Scientist: The target is the iron-sulfur cluster assembly protein CyaY from Azotobacter vinelandii: MSLTEARFHELIDDLQQNVEDVFEDSDLDVDLENSAGVLSVRFENGSQLILSRQEPLRQLWLAARSGGFHFDYDEAGGRWICDASGDSLGELLARVTLEQIGEELEFPEL

The starting antibody Fv, numbered sequentially along each chain, is: VH: QVTLVESGGGVVQPGRSLRLSCAFSGFSLSTEGVGVGWIRQAPGKGLEWVAHIYWEDDKYYNPALKSRFTISRDNSKNTLYLQMNSLRAEDTAVYFCARIYWGNDFLFDYWGQGTTVTVSS VL: DIQMTQSPSFLSASVGDRVSITCKASQDIKRYVAWYQQKPGKAPKLLIYYASYLQSGVPDRFSGSGSGTDFTLTISSLQPEDFATYYCQQYYSYPWTFGQGTKLEIK

Predicted starting complex, target first:
């Protein structure tokens, strides 16, 4: 069954908070901005991650140096799954962070 | 208010080189989630992706053209370039410059009017 | 490379008609298709991205649908300014490729 609008936004709010917490708990000097439901993570080297919500399809979108990634929420697994690759959001965030700034971070089940 | 204006097209002989320019305004390549690229259209034909460059200088090329074409930029002049070497008759086309934006899934949302390249002897 | 095949290549219709243009990918591209409109002597204009998202400023008589390999652009009530050539584009994998185009003409 598809997510309700309220459930979708609750899930996105939770994942954005988890992502903010990972970066805030790290030793990294990052600029975090959450505005109008869009989370921006700006790294010291000038590169960026953008996490936005796409309500009509109930998706999370990640814009990274390597491109755009689209995630559906898997209710059974409790995490966001990339429609193209099958990677979880946590796996993809770890990968793109390593690619962009050379740092290995762990993300919770996202 | 986003605009892109191509220049540098013309008639050239096969084997010669040509550099196209695209001057743009209403955005900057220093803005996150933005890119610019080149698309071409041969006379009476469809569209062909040539290359694009993202904000962080990441470059992607059509493999058929990568050996001869180089995309570059000058952020201080808000200008995108396409260096075309060893030109062939099949490179004859209108070359469009277009903006890429994260908000519409990194697709070409604003286009210039194009500059015409004709390669003939 | 992923080949995009549009159908029909040519379509004649009257103002007020509902028209549909299809695009078939040579492999599963999920929802990674965009639609562009191009009028003679002009640059293309983005209409639809990610199969069904309407680009800002595009009239809501345009819609997109499909997933996997089969995609459709629909114009619900054709207007005089809609006579143009329409292109689909896949962006699932590099190189990005376009369909050959569908020319929509006034009947």
């Amino acid at each position: 069954m598809s997510l309700t609008e309220a459930r979708f936004h609750e899930l996105i709010d939770d994942l954005q908070q988890n992502v903010e917490d990972v970066f805030e708990d790290s030793d990294l000097d990052v600029d975090l901005e959450n505005s109008a439901g869009v989370l921006s993570v700006r790294f010291e080297n000038g590169s960026q991650l953008i996490l936005s919500r796409q309500e009509p399809l109930r998706q999370l979108w990640l814009a990274a140096r390597s491109g755009g990634f689209h995630f559906d929420y898997d209710e059974a697994g409790g995490r966001w799954i990339c429609d193209a690759s099958g990677d979880s959001l946590g796996e993809l965030l770890a990968r793109v962070t390593l690619e962009q700034i050379g740092e290995e971070l762990e993300f919770p089940e996202l | 208010q986003v605009t892109l204006v191509e220049s540098g097209g013309g008639v050239v002989q096969p084997g010669r080189s040509l550099r196209l320019s695209c001057a743009f305004s209403g955005f900057s390549l220093s803005t996150e989630g933005v890119g610019v690229g080149w698309i071409r259209q041969a006379p009476g034909k469809g569209l062909e992706w040539v290359a694009h460059i993202y904000w962080e200088d990441d470059k992607y090329y059509n493999p058929a053209l990568k050996s001869r074409f180089t995309i570059s930029r000058d952020n201080s002049k808000n200008t995108l370039y396409l260096q075309m070497n060893s030109l062939r008759a099949e490179d004859t086309a209108v070359y469009f410059c277009a903006r890429i934006y994260w908000g519409n899934d990194f697709l070409f949302d604003y286009w210039g009017q194009g500059t015409t390249v004709t390669v003939s002897s | 490379d992923i080949q995009m095949t549009q159908s029909p290549s040519f379509l004649s219709a009257s103002v007020g008609d509902r028209v549909s243009i299809t695009c078939k990918a040579s492999q599963d591209i999920k929802r990674y298709v965009a639609w562009y409109q191009q009028k003679p002597g002009k640059a293309p204009k983005l209409l639809i991205y990610y199969a069904s998202y309407l680009q800002s400023g595009v009239p809501d008589r345009f819609s997109g649908s499909g997933s996997g390999t089969d995609f459709t652009l629909t114009i619900s009530s054709l207007q005089p300014e809609d006579f143009a050539t329409y292109y689909c584009q896949q962006y699932y994998s590099y190189p990005w490729t376009f369909g050959q185009g569908t020319k929509l003409e006034i009947k």

Colleague: All structures and outcomes here are predicted rather than measured, and real binding may differ.

Scientist: Where does the heavy-chain E56T mutant land relative to the starting baseline?

Colleague: Far below it in the predictions. In CDR-H2, E56 rests against target S47 and R65 and forms a salt bridge with R65. Threonine is shorter and uncharged, but the mutant has no reliable pose, so the cause is uncertain.

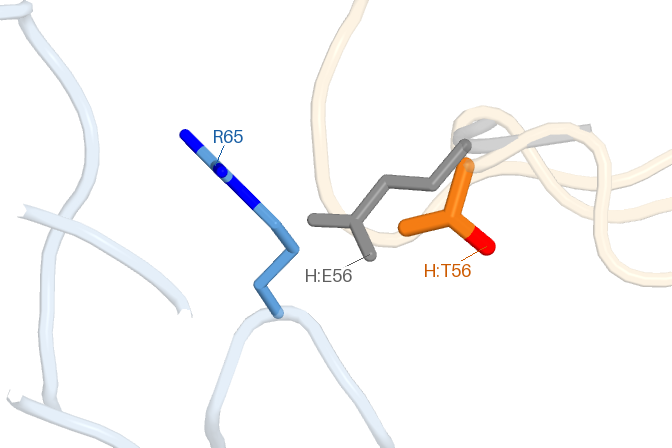
Heavy-chain E56T near target R65, with the old side chain gray, the new one orange and the target blue. Each close-up shows one of several predicted models, with close polar atoms joined by dashes; some don't hold up in repeat predictions, and the text doesn't count them.

Scientist: Does heavy-chain D105Y with light-chain Y53M tend to improve or spoil binding?

Colleague: It is predicted to spoil it badly. Heavy-chain D105 contacts target W61 and hydrogen-bonds to H70, while light-chain Y53 lies against target Q54, L57 and W61. The mutant cannot be placed confidently. Losing either the small acid or the aromatic ring could be responsible.

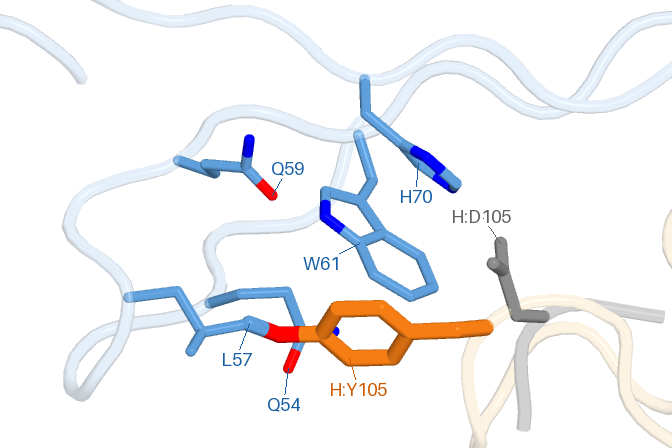
Heavy-chain D105Y with target Q54, L57, Q59, W61 and H70.

Scientist: Is heavy-chain E32S plus G33A affinity-enhancing, affinity-reducing or neutral?

Colleague: Strongly affinity-enhancing, as modelled, and it becomes the baseline. In CDR-H1, E32 gives up a salt bridge to target R42 and packing against Q48. The serine instead meets target S47 and R65 and hydrogen-bonds to the Q48 backbone, while the alanine grazes I50. Heavy-chain E56 stops packing against target R65. A small polar residue may fit this strand better, though neither replacement is isolated.

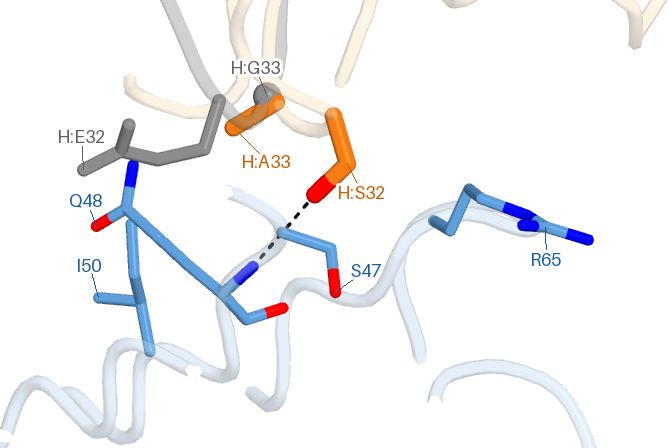
Heavy-chain E32S and G33A with target S47, Q48, I50 and R65.

Scientist: Weaker or stronger: the binder with light-chain R31E and Y53W?

Colleague: Much weaker, by prediction. In the baseline, both positions touch target L57, and the tyrosine also meets Q54, P56 and W61. The charge reversal or the larger ring might disrupt this patch, but there is no dependable pose to show which.

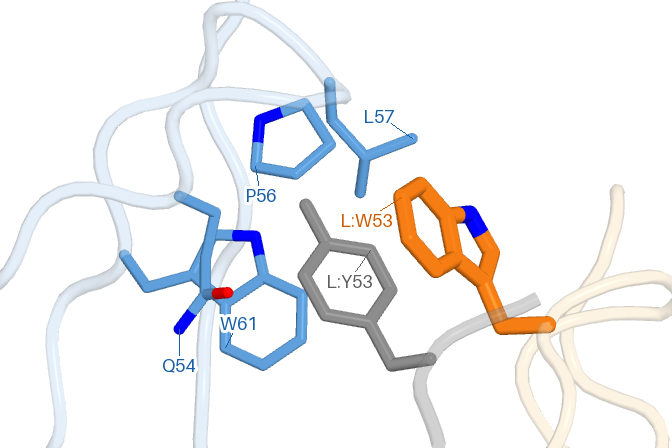
Light-chain Y53W with target Q54, P56, L57 and W61.

Scientist: What effect does light-chain Y94T have on affinity?

Colleague: No discernible predicted effect, so the baseline stays. Neither residue at this CDR-L3 position contacts the target steadily. Heavy-chain W55 gains a contact with target G46, without evident benefit.

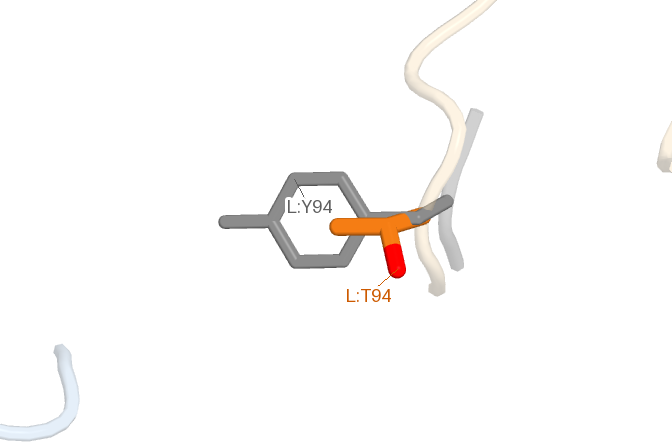
Light-chain Y94T, with no target residue near enough to draw.

Scientist: Where does heavy-chain A33G with V34M land against the baseline?

Colleague: On par in the predictions, and it is not kept. The faint contact between heavy-chain A33 and target I50 disappears, and position 34 has no steady contact either way. Heavy-chain S32 and W55 gain packing against target Q48 and A64 respectively, and heavy-chain E56 hydrogen-bonds to target S47, all without a net gain.

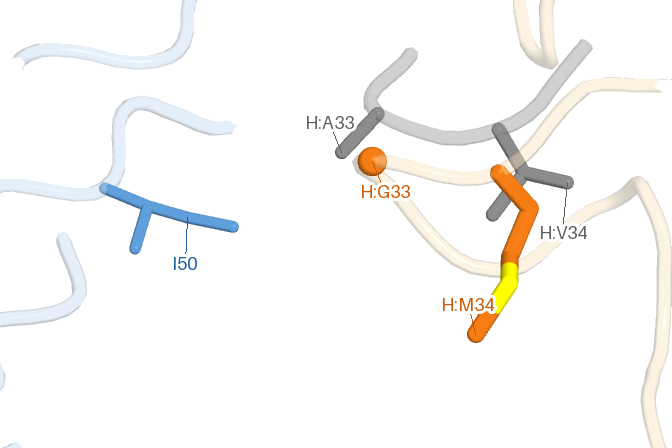
Heavy-chain A33G and V34M with target I50.

Scientist: Do heavy-chain E56D and G103S improve or spoil binding?

Colleague: They are expected to spoil it severely. Heavy-chain E56 has no steady contact in this baseline, whereas the aspartate forms a salt bridge with target R65. Position 103, in CDR-H3, has none before or after. The contacts do not explain the loss, and a new salt bridge evidently guarantees nothing.

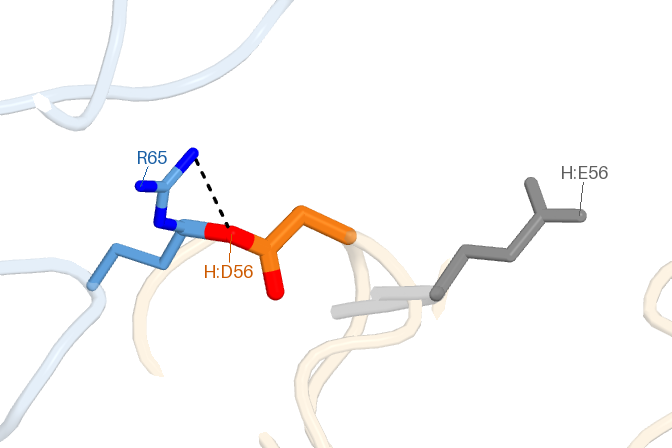
Heavy-chain E56D with target R65.

Scientist: How would you classify heavy-chain A33G, V34M and G103S together?

Colleague: As sharply affinity-reducing in the model. The slight touch on target I50 goes, and none of the new residues engages the target, though heavy-chain S32 and E56 gain hydrogen bonds to target Q48 and S47. Since A33G with V34M is neutral, G103S appears harmful in this setting, perhaps by altering the shape of CDR-H3.

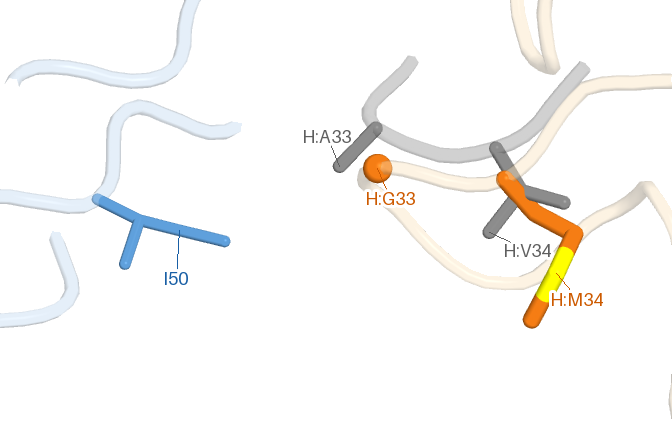
Heavy-chain A33G and V34M beside target I50.

Scientist: Weaker or stronger with heavy-chain Y101E and G103S?

Colleague: Stronger, as predicted, and this is the new baseline. Neither CDR-H3 position has a steady target contact before or after, so contacts offer no explanation. G103S also appears in two much poorer mutants, which suggests that its effect depends on its neighbours, or that Y101E outweighs it.

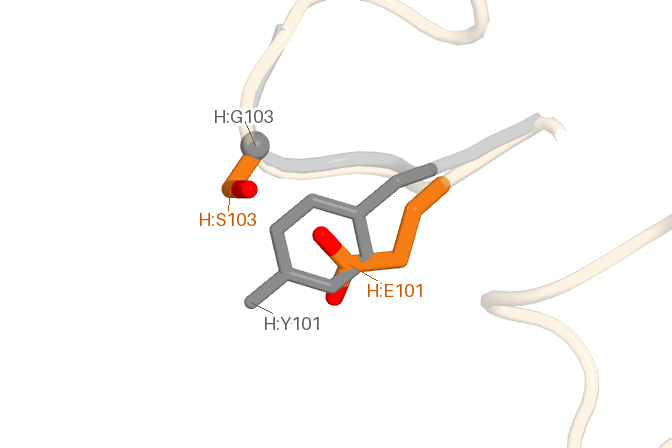
Heavy-chain Y101E and G103S, with no target residue near enough to draw.

Scientist: Evaluate heavy-chain W55F combined with light-chain Y53F and Y94T.

Colleague: Predicted affinity decreases. Heavy-chain W55 lies against target S47 and R65, while its replacement reaches only G46. Light-chain F53 keeps target Q54, L57 and W61 but loses P56, and light-chain position 94 stays out of contact. Heavy-chain D105 stops packing against target H70, although heavy-chain E56 regains its salt bridge to target R65. Trimming either aromatic side chain may be the cost, since Y94T alone looks neutral.

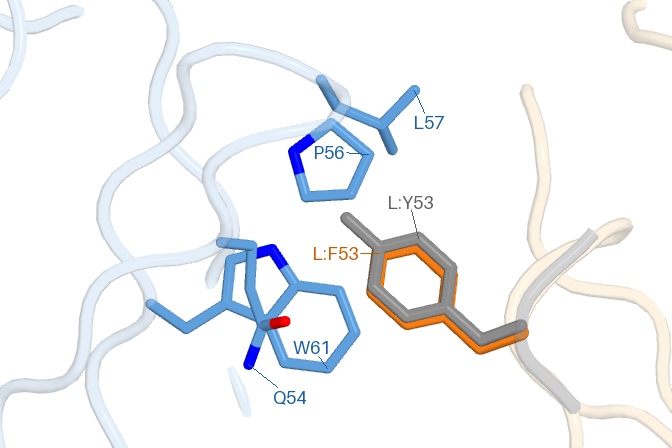
Light-chain Y53F with target Q54, P56, L57 and W61.

Scientist: Where does heavy-chain E101Y with light-chain Y53W and Y94T land?

Colleague: Far below the baseline, by computation. Of the replaced residues, only light-chain Y53 has steady contacts, with target Q54, P56, L57 and W61. Like the earlier Y53W mutant, this one lacks a trustworthy pose, hinting that tryptophan is too bulky there. However, undoing heavy-chain Y101E while keeping S103 could also account for it.

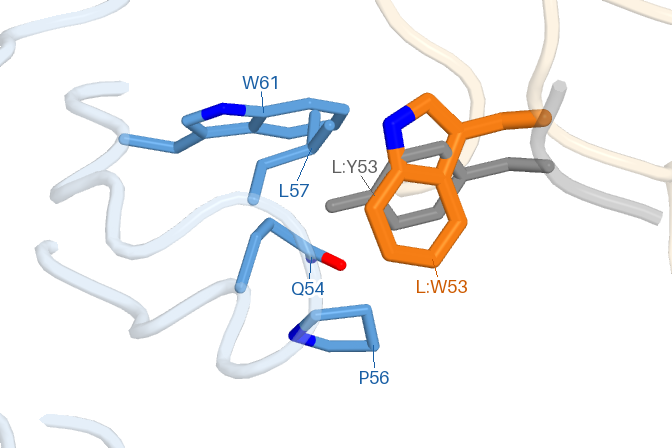
Light-chain Y53W beside target Q54, P56, L57 and W61.

Scientist: Do heavy-chain A33V and S103Q with light-chain Y94T tend to improve or spoil binding?

Colleague: They improve predicted binding, and all three enter the baseline. Heavy-chain A33 only brushes target Q48 and I50, whereas valine settles against I50 and A63. Its branched, nonpolar side chain plausibly suits that hydrophobic strand surface. The other two positions make no steady contacts, but may contribute indirectly.

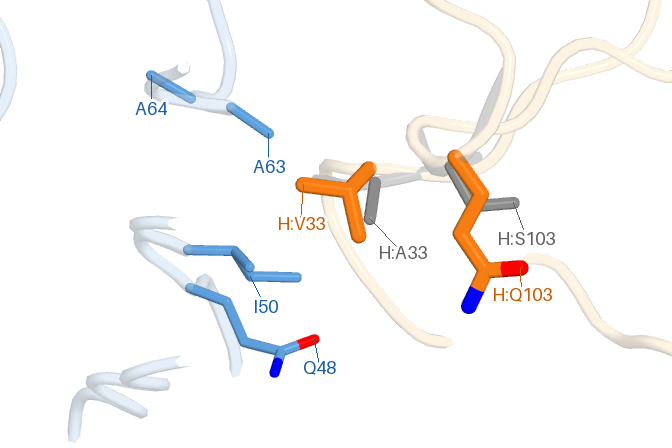
Heavy-chain A33V and S103Q with target Q48, I50, A63 and A64.

Scientist: Classify the mutant with heavy-chain V33A, D57G and E101T.

Colleague: Affinity-reducing, as modelled. Alanine trades valine's packing against target I50 and A63 for glancing contact with Q48 and I50. Heavy-chain S32 also loses target S47 and its hydrogen bond to the Q48 backbone. These losses may outweigh new contacts from heavy-chain E56 to target S47 and R65, and from heavy-chain W102 to target V38. Heavy-chain positions 57 and 101 remain out of contact, yet cannot be ruled out.

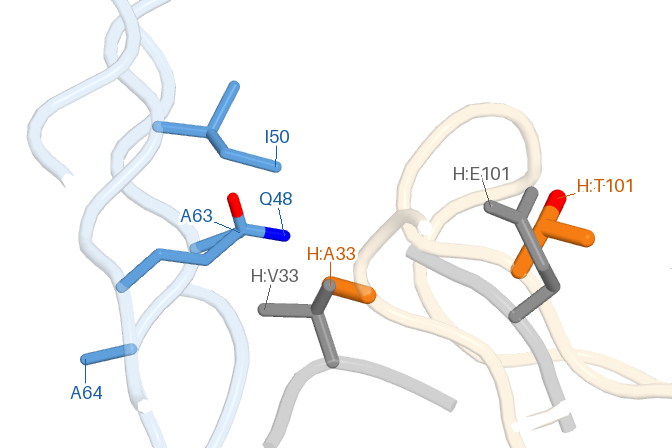
Heavy-chain V33A and E101T with target Q48, I50, A63 and A64.

Scientist: Weaker or stronger with heavy-chain V33G, W55F and E101T?

Colleague: Neither, by prediction, so the baseline stands. Glycine loses the contacts with target I50 and A63. Heavy-chain W55 spans target N45, G46 and S47, while phenylalanine keeps only G46. Heavy-chain S32 gains a backbone hydrogen bond to target Q48, and heavy-chain E56 meets target R65, which may compensate. Valine therefore seems dispensable in some combinations.

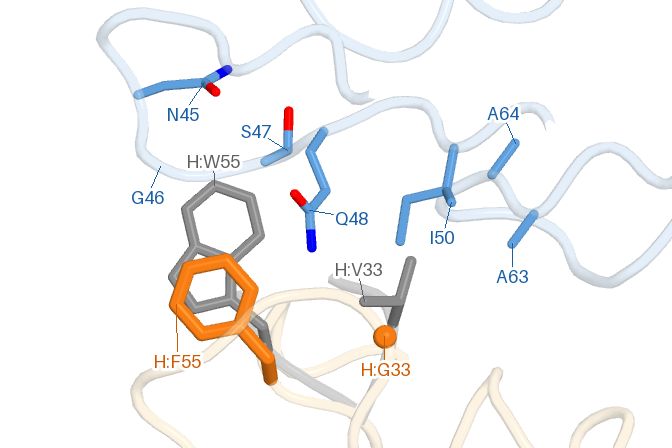
Heavy-chain W55F and V33G with target N45, G46, S47, Q48, I50, A63 and A64.

Scientist: Which design is best overall?

Colleague: The one carrying heavy-chain E32S, G33V, Y101E and G103Q with light-chain Y94T. It is predicted to be far better than the start, with a confidently modelled interface: VH: QVTLVESGGGVVQPGRSLRLSCAFSGFSLSTSVVGVGWIRQAPGKGLEWVAHIYWEDDKYYNPALKSRFTISRDNSKNTLYLQMNSLRAEDTAVYFCARIEWQNDFLFDYWGQGTTVTVSS VL: DIQMTQSPSFLSASVGDRVSITCKASQDIKRYVAWYQQKPGKAPKLLIYYASYLQSGVPDRFSGSGSGTDFTLTISSLQPEDFATYYCQQYYSTPWTFGQGTKLEIK

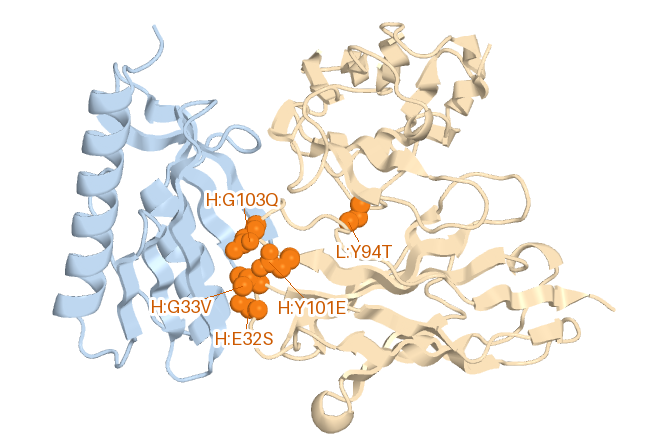
The final complex, with the target pale blue, the binder pale orange and side chains that differ from the start as orange spheres.

Scientist: What does this target want from a binder?

Colleague: The predictions favor nonpolar and aromatic packing across its strands, supported by hydrogen bonds. Heavy-chain W102 and F106 cover target I50, A63, G67 and G68. Light-chain Y32, Y49 and Y50 gather around target W61, H70 and D83, and heavy-chain D58 pairs with target R65. None of these binder residues is varied, so their importance is inferred from contacts.

Among the varied heavy-chain positions, the predictions favor a small polar residue at 32 for the target Q48 backbone, and aspartate at 105 for target H70. Heavy-chain V33 and W55 add packing, though one combination does as well without them. On the light chain, they favor keeping R31 and Y53 beside target L57.

They disfavor heavy-chain E56T and every mutant replacing light-chain Y53, although that tyrosine never changes alone. Heavy-chain positions 101 and 103 seem to matter without touching the target and are best judged together: the predictions favor E101 with Q103, and argue against Y101 with S103.